The target is a thioredoxin domain-containing protein from a Flavobacteriaceae bacterium.

Target sequence: MRRIIIVVPVLLTLISCNSKSKDVQVITIEEFTSTINKTRQKEKPTVYNFWATWCAPCIAEMPLIEQFALKHELNLKFVNVDRKNLWETRVPRMLKKLNLQSEVYLLDKAKRNNWYQAIDENWKAGLPVTLFTGRDKKVLYQGVLEEEDLLEITNKFNEEFIEDY

Starting minibinder sequence: MTVEEAKEIIEEVFGEKAKNLKFLKSWKDDDLTYFIFELPSGDKVIMLAVSDEDPYLGVQFPKNGLVYYMSLAPGDENFEDMLEEMIKEV

Folding the sequences together gives this model.
């Protein structure tokens, strides 16, 4: 008998679809605020850096923040706030250019007035903004971060929870 | 887009508050062209980031201090609220 059926491996193209970044996820405001509440309770600080592709000072600081987080073993997530129509265009192009290693969220803001205040009531609708959580604290920093600012904020977390061992 | 065209956009958004802007610099990055202007007070700058599809605006506080942007893109989900806040900062 006979009849050899050549099976063409078709599904390898589905692997290409996965190149869309499992490192990039959409998150709603509600899911994000729940995430913040959880990471606030953790011992290891989690840092959320909010950015957009049009925010030149955001882009300029992101490599420094990632390098600092790596050096100091902080959990870092970048939170993109561009409009949805950019999520498949400018956002991926910018992420490729930046070559970030950290997880990226695409924040679905819905049609909420003052969505930024749902995240932190003191947020004044600007960028860059960085939110530090952990050890039962939540600290909002509004403006460009430099290494000295990162050290100062991080020392505050340590100061209250350092004990001596 | 020229510096004068960028200035006209900013003046249209902010009106009299944005008269007599001083051009500081412009550059391109990817599909965006940036323009930076200094407000008459000398303590703030306005950034316009422009593509063919979306103009963006931001207000930076002191050049060596706080950098605080607000984005204004037509069709942004919160455009009107963000515009109101940005106008207060100018």
């Amino acid at each position: 008998m006979r009849r050899i059926i050549i099976v063409v491996p078709v599904l390898l193209t589905l692997i290409s679809c996965n190149s869309k970044s499992k490192d990039v996820q959409v998150i709603t405001i509600e899911e994000f605020t729940s995430t913040i509440n959880k990471t606030r309770q953790k011992e290891k600080p989690t840092v959320y850096n909010f950015w957009a592709t049009w925010c030149a000072p955001c882009i300029a600081e992101m490599p420094l923040i990632e390098q600092f987080a790596l050096k100091h073993e902080l959990n870092l997530k970048f939170v993109n706030v561009d409009r949805k129509n950019l999520w498949e265009t400018r956002v991926p192009r910018m992420l490729k250019k930046l070559n970030l290693q950290s997880e990226v969220y695409l924040l679905d803001k819905a049609k909420r007035n003052n969505w930024y205040q749902a995240i932190d009531e003191n947020w004044k609708a600007g960028l860059p903004v960085t939110l530090f959580t952990g050890r039962d604290k939540k600290v909002l920093y509004q403006g460009v971060l430099e290494e000295e600012d990162l050290l100062e904020i991080t020392n505050k977390f340590n100061e209250e929870f350092i004990e001596d061992y | 887009m020229t510096v004068e065209e960028a200035k006209e956009i900013i003046e249209e958004v902010f009106g009299e508050k944005a008269k007599n802007l001083k051009f500081l610099k412009s550059w391109k990055d990817d599909d965006l062209t940036y323009f930076i202007f200094e407000l008459p007070s000398g303590d703030k700058v306005i950034m316009l980031a422009v593509s063919d599809e979306d103009p963006y605006l931001g207000v930076q506080f002191p050049k060596n201090g706080l950098v605080y942007y607000m984005s204004l893109a037509p069709g942004d989900e919160n455009f009107e609220d963000m515009l109101e806040e940005m106008i207060k900062e100018v």

Nothing here was measured at the bench: structures and binding outcomes alike are predictions.

## Round 1: Y56I/A73E

The Y56I/A73E variant of the binder roughly kept its predicted affinity. I56 still lay against target W54 but lacked the tyrosine's hydrogen bond to target R90, while E73 turned a glancing contact with target R83 into a salt bridge. The two effects may have cancelled. The starting design remained the parent.

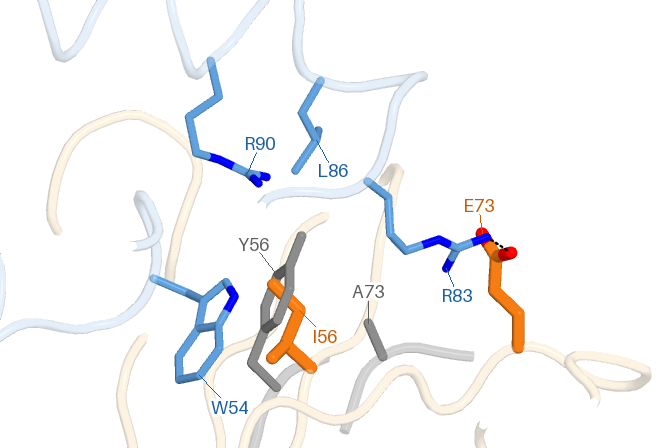
Y56I/A73E with target W54, R83, L86 and R90, showing old side chains in gray, new ones in orange and target residues in blue. Dashes in these pictures mark polar contacts in a single prediction; the text follows the consensus of the predictions, so the two can differ.

## Round 2: A49K

When A49K was introduced into the parent, predicted binding was greatly weakened. A49, on strand 3, had just grazed target W54. The variant could not be placed reliably on the target, so it is only a guess that a long, charged side chain had no room there.

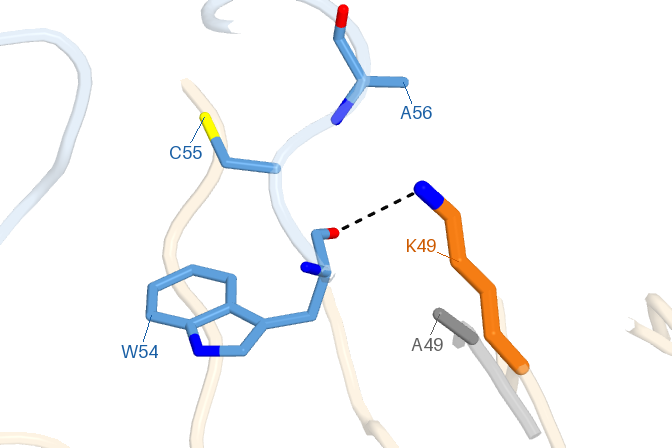
A49K with target W54, C55 and A56.

## Round 3: Y68L

Variant Y68L, modelled against the target, showed a gain in affinity and became the parent. On strand 5, the tyrosine had covered target K124, A125 and G126, whereas leucine only brushed K124 and G126. Meanwhile, binder Y34 gained a hydrogen bond to the target's T53 backbone and contact with W54. The smaller residue may have let the binder settle better elsewhere.

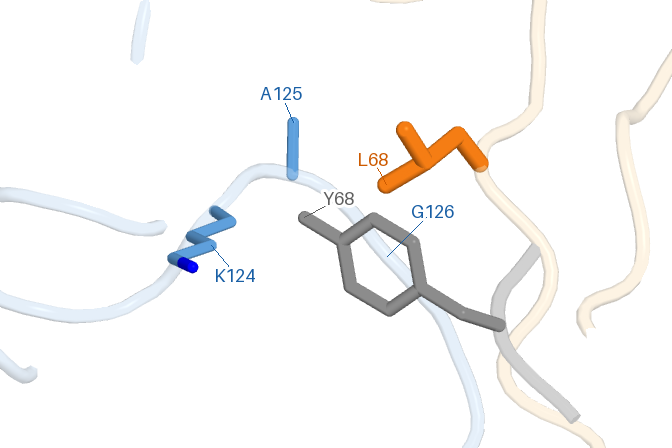
Y68L with target K124, A125 and G126, the old binder overlaid on the new pose.

## Round 4: D29L/P74E

The D29L/P74E variant gained predicted affinity, and both replacements were carried forward. Position 29, on strand 1, traded a salt bridge with target K97 for hydrophobic contact with target I59 and M94, and binder D30 took over the bridge. Loop position 74 had no lasting target contact before or after. That makes the leucine the likelier contributor, though neither replacement was tested alone.

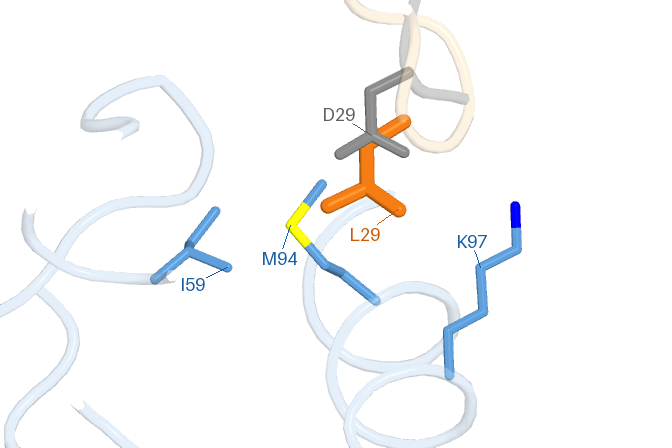
D29L with target I59, M94 and K97.

## Round 5: Y34G

With Y34G in the parent, computed binding fell sharply. This strand 2 tyrosine had rested on target W54 and A56 while hydrogen bonding to the T53 backbone. Glycine did neither job, and it also tends to destabilize strands.

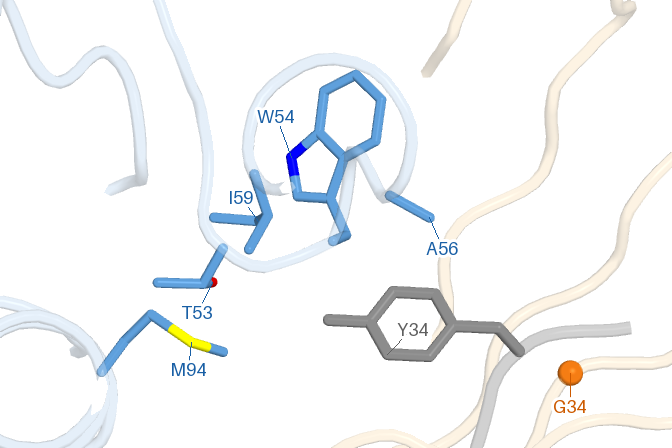
Y34G with target T53, W54, A56, I59 and M94.

## Round 6: Y56L

For Y56L, the prediction was a large loss in affinity. Both residues touched target W54 from strand 4, but binder L32, M47 and A49 lost contact with target T53, P57 and W54, respectively, suggesting a shifted fit. An aromatic ring was not clearly essential, since isoleucine had been tolerated here, albeit alongside A73E and in an earlier parent.

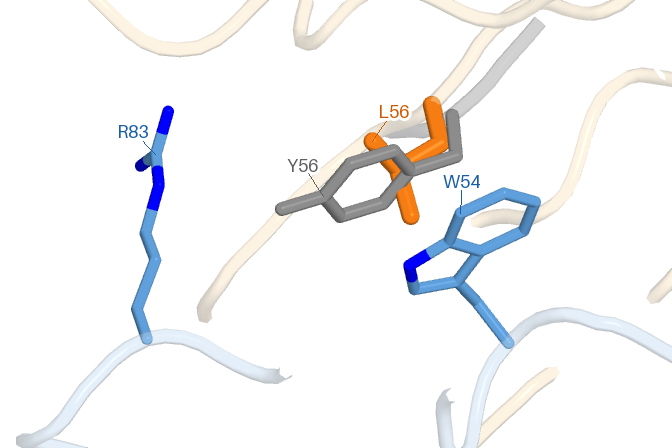
Y56L with target W54 and R83.

## Round 7: L29M/D54L

The L29M/D54L variant lost much of its predicted affinity. M29 still reached target M94 but no longer I59, and loop residue L54 could not keep the aspartate's salt bridge to target R83. The bridge from binder D30 to target K97 also went. Either replacement, or both, could have been responsible.

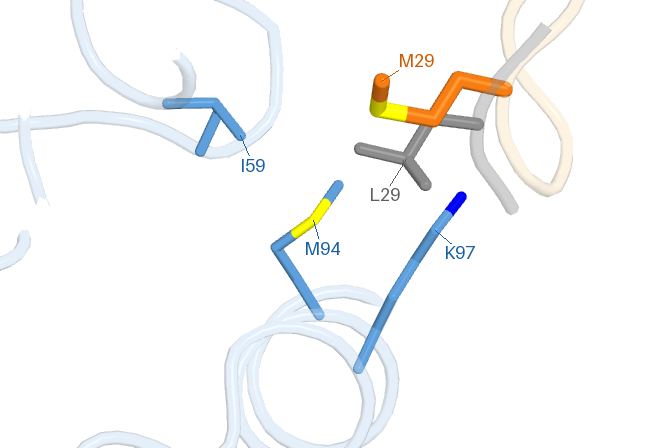
L29M with target I59, M94 and K97.

## Round 8: P55I/G65N

Putting P55I/G65N into the parent weakened modelled binding. Loop position 55 never engaged the target steadily. On strand 5, G65 had skimmed target L127, P128, G143 and V144, and asparagine kept only the last two. Binder N64 also lost its hydrogen bond to the target's Q142 backbone. Added bulk may have pushed this strand away, although removing the proline could also have mattered.

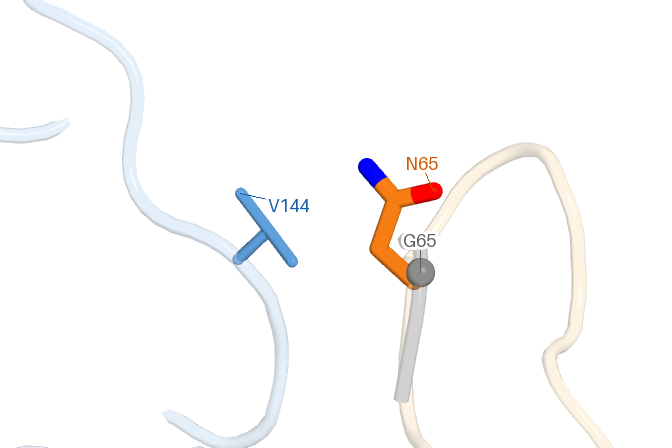
G65N with target V144.

## Round 9: V67G

Variant V67G came back with essentially no change in predicted affinity, and the parent was retained. This strand 5 position held target L127 through a hydrogen bond between backbones. Glycine kept that bond, which probably explains why the side chain was dispensable.

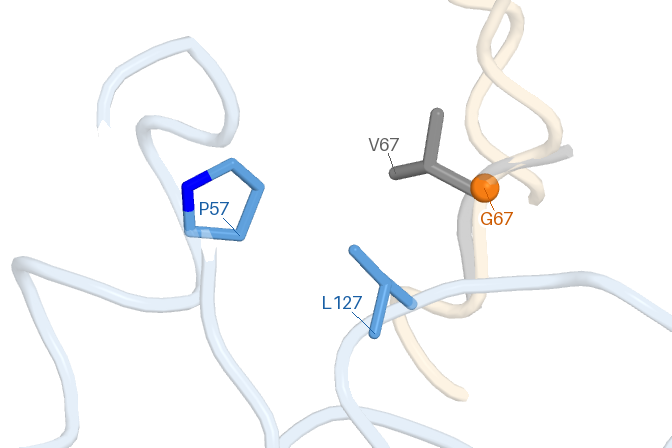
V67G with target P57 and L127.

## Round 10: Q60Y

The Q60Y variant was predicted to lose affinity. On strand 4, tyrosine pressed against target P57, which glutamine had hardly reached. However, binder W27, D30 and L32 lost packing against target A56, R93 and T53, respectively. The local gain apparently came at the expense of the wider fit.

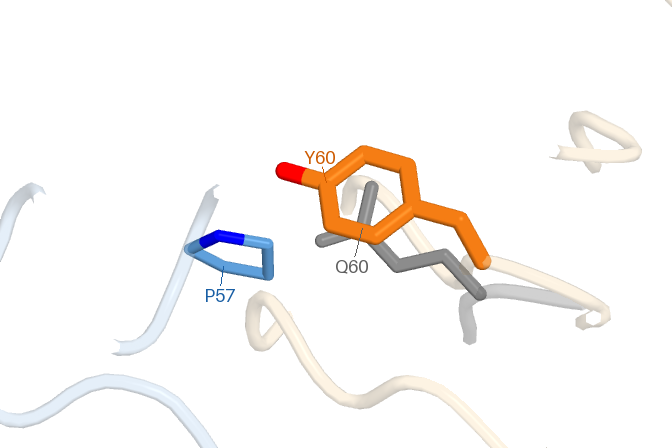
Q60Y with target P57.

## Round 11: L32F

When L32F went into the parent, predicted binding became far weaker. The strand 2 leucine had nestled among target T53, W54 and R90. Phenylalanine lost T53, and binder Y34 lost its hydrogen bond to that residue's backbone, so the ring may have been too bulky.

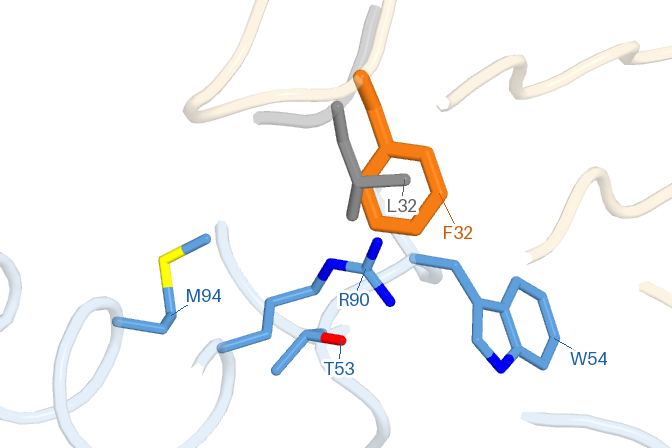
L32F with target T53, W54, R90 and M94.

## Round 12: E53R

Variant E53R, assessed against the target, gave a large computed loss in affinity. Neither residue at this loop position made a stable target contact, and binder N64 losing its hydrogen bond to target Q142 explains little. Repulsion from the target's R83 and R90 is one possibility.

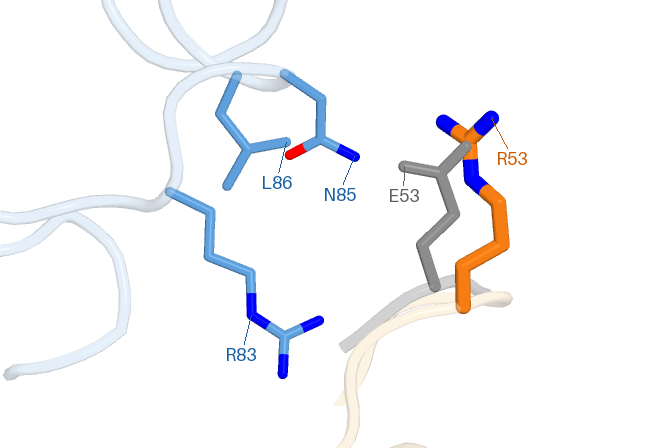
E53R with target R83, N85 and L86.

## Round 13: L29E/L32F

The L29E/L32F variant lost a great deal of predicted affinity. E29 gave up target I59 and M94 for a salt bridge with K97. F32 kept the leucine's partners this time, yet binder Y34 again lost its bond to target T53. Because L32F alone had already been very costly, the effect of L29E remained unclear.

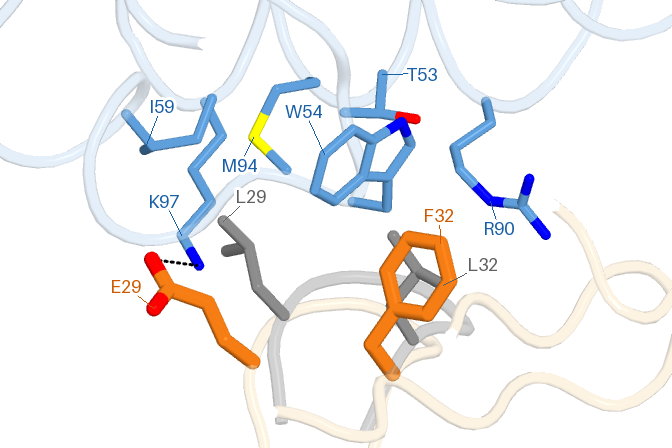
L29E/L32F with target T53, W54, I59, R90, M94 and K97.

## Round 14: L66Y

Introducing L66Y improved predicted binding, making this variant the parent. On strand 5, tyrosine kept the leucine's contacts with target G126, Q142 and G143, dropped L127, and added a hydrogen bond to the K124 backbone. A flat ring tipped with a hydroxyl plausibly suited this surface of glycines and exposed backbone.

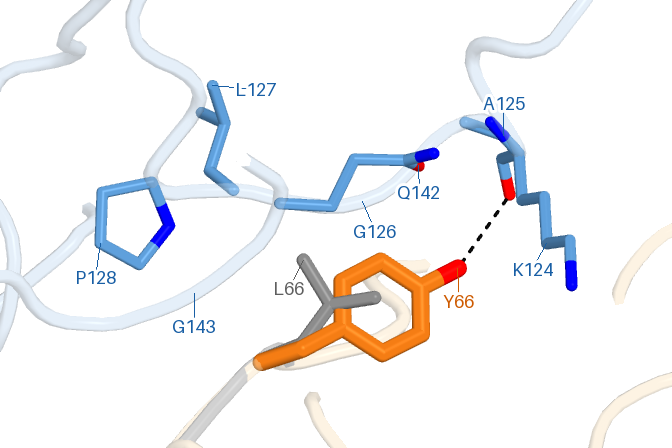
L66Y with target K124, A125, G126, L127, P128, Q142 and G143.

## Round 15: M47E/Y69P

For M47E/Y69P, the modelled result was a steep loss in affinity. On strand 3, position 47 moved from target P57 to A56, hydrogen bonding to its backbone. On strand 5, Y69 had spanned target W54, C55 and L127, while proline reached only W54. A charge beside a nonpolar patch and a proline within a strand were both plausible culprits.

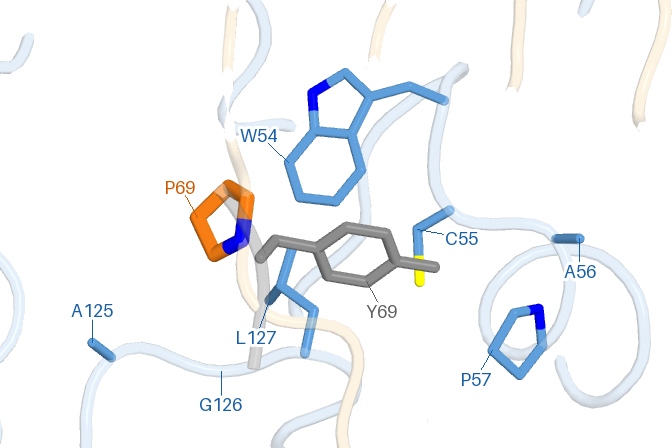
Y69P with target W54, C55, A56, P57, A125, G126 and L127.

## The final design and its lessons

The best design was the round 14 parent, D29L/L66Y/Y68L/P74E, predicted to bind far better than the start and with a confidently modelled interface.

Final sequence: MTVEEAKEIIEEVFGEKAKNLKFLKSWKLDDLTYFIFELPSGDKVIMLAVSDEDPYLGVQFPKNGYVLYMSLAEGDENFEDMLEEMIKEV

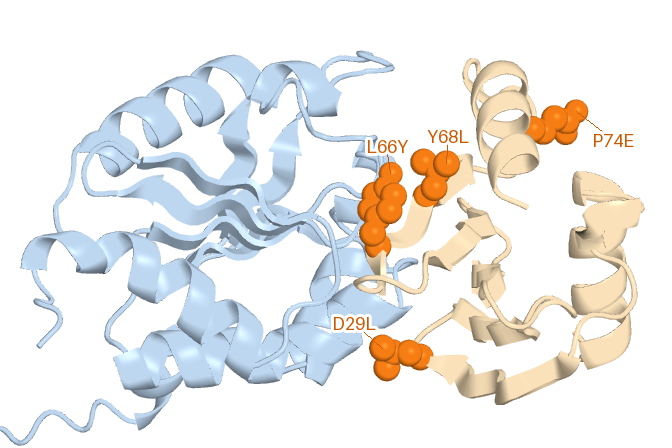
The final complex, with the target in pale blue, the binder in pale orange and side chains that differ from the start as orange spheres.

The predictions favor snug, largely nonpolar cover for the target's T53 to P57 stretch. The binder supplied it with leucine at 32, tyrosines at 34, 56 and 69, methionine at 47 and a small alanine at 49, while leucine at 29 extended the cover to target I59 and M94.

Around that core, they favor acidic binder loops, with D30, D31, D54 and D76 facing the target's basic R83, R90, R93 and K97. Along binder strand 5, they favor tyrosine at 66, leucine over tyrosine at 68 and probably glycine at 65, while 67 seemed to need only its backbone.

On the same predictions, avoid stripping the binder's side chain at 34, leucine at 56, aromatic bulk at 32 or 60, and positive charge at 49 or 53.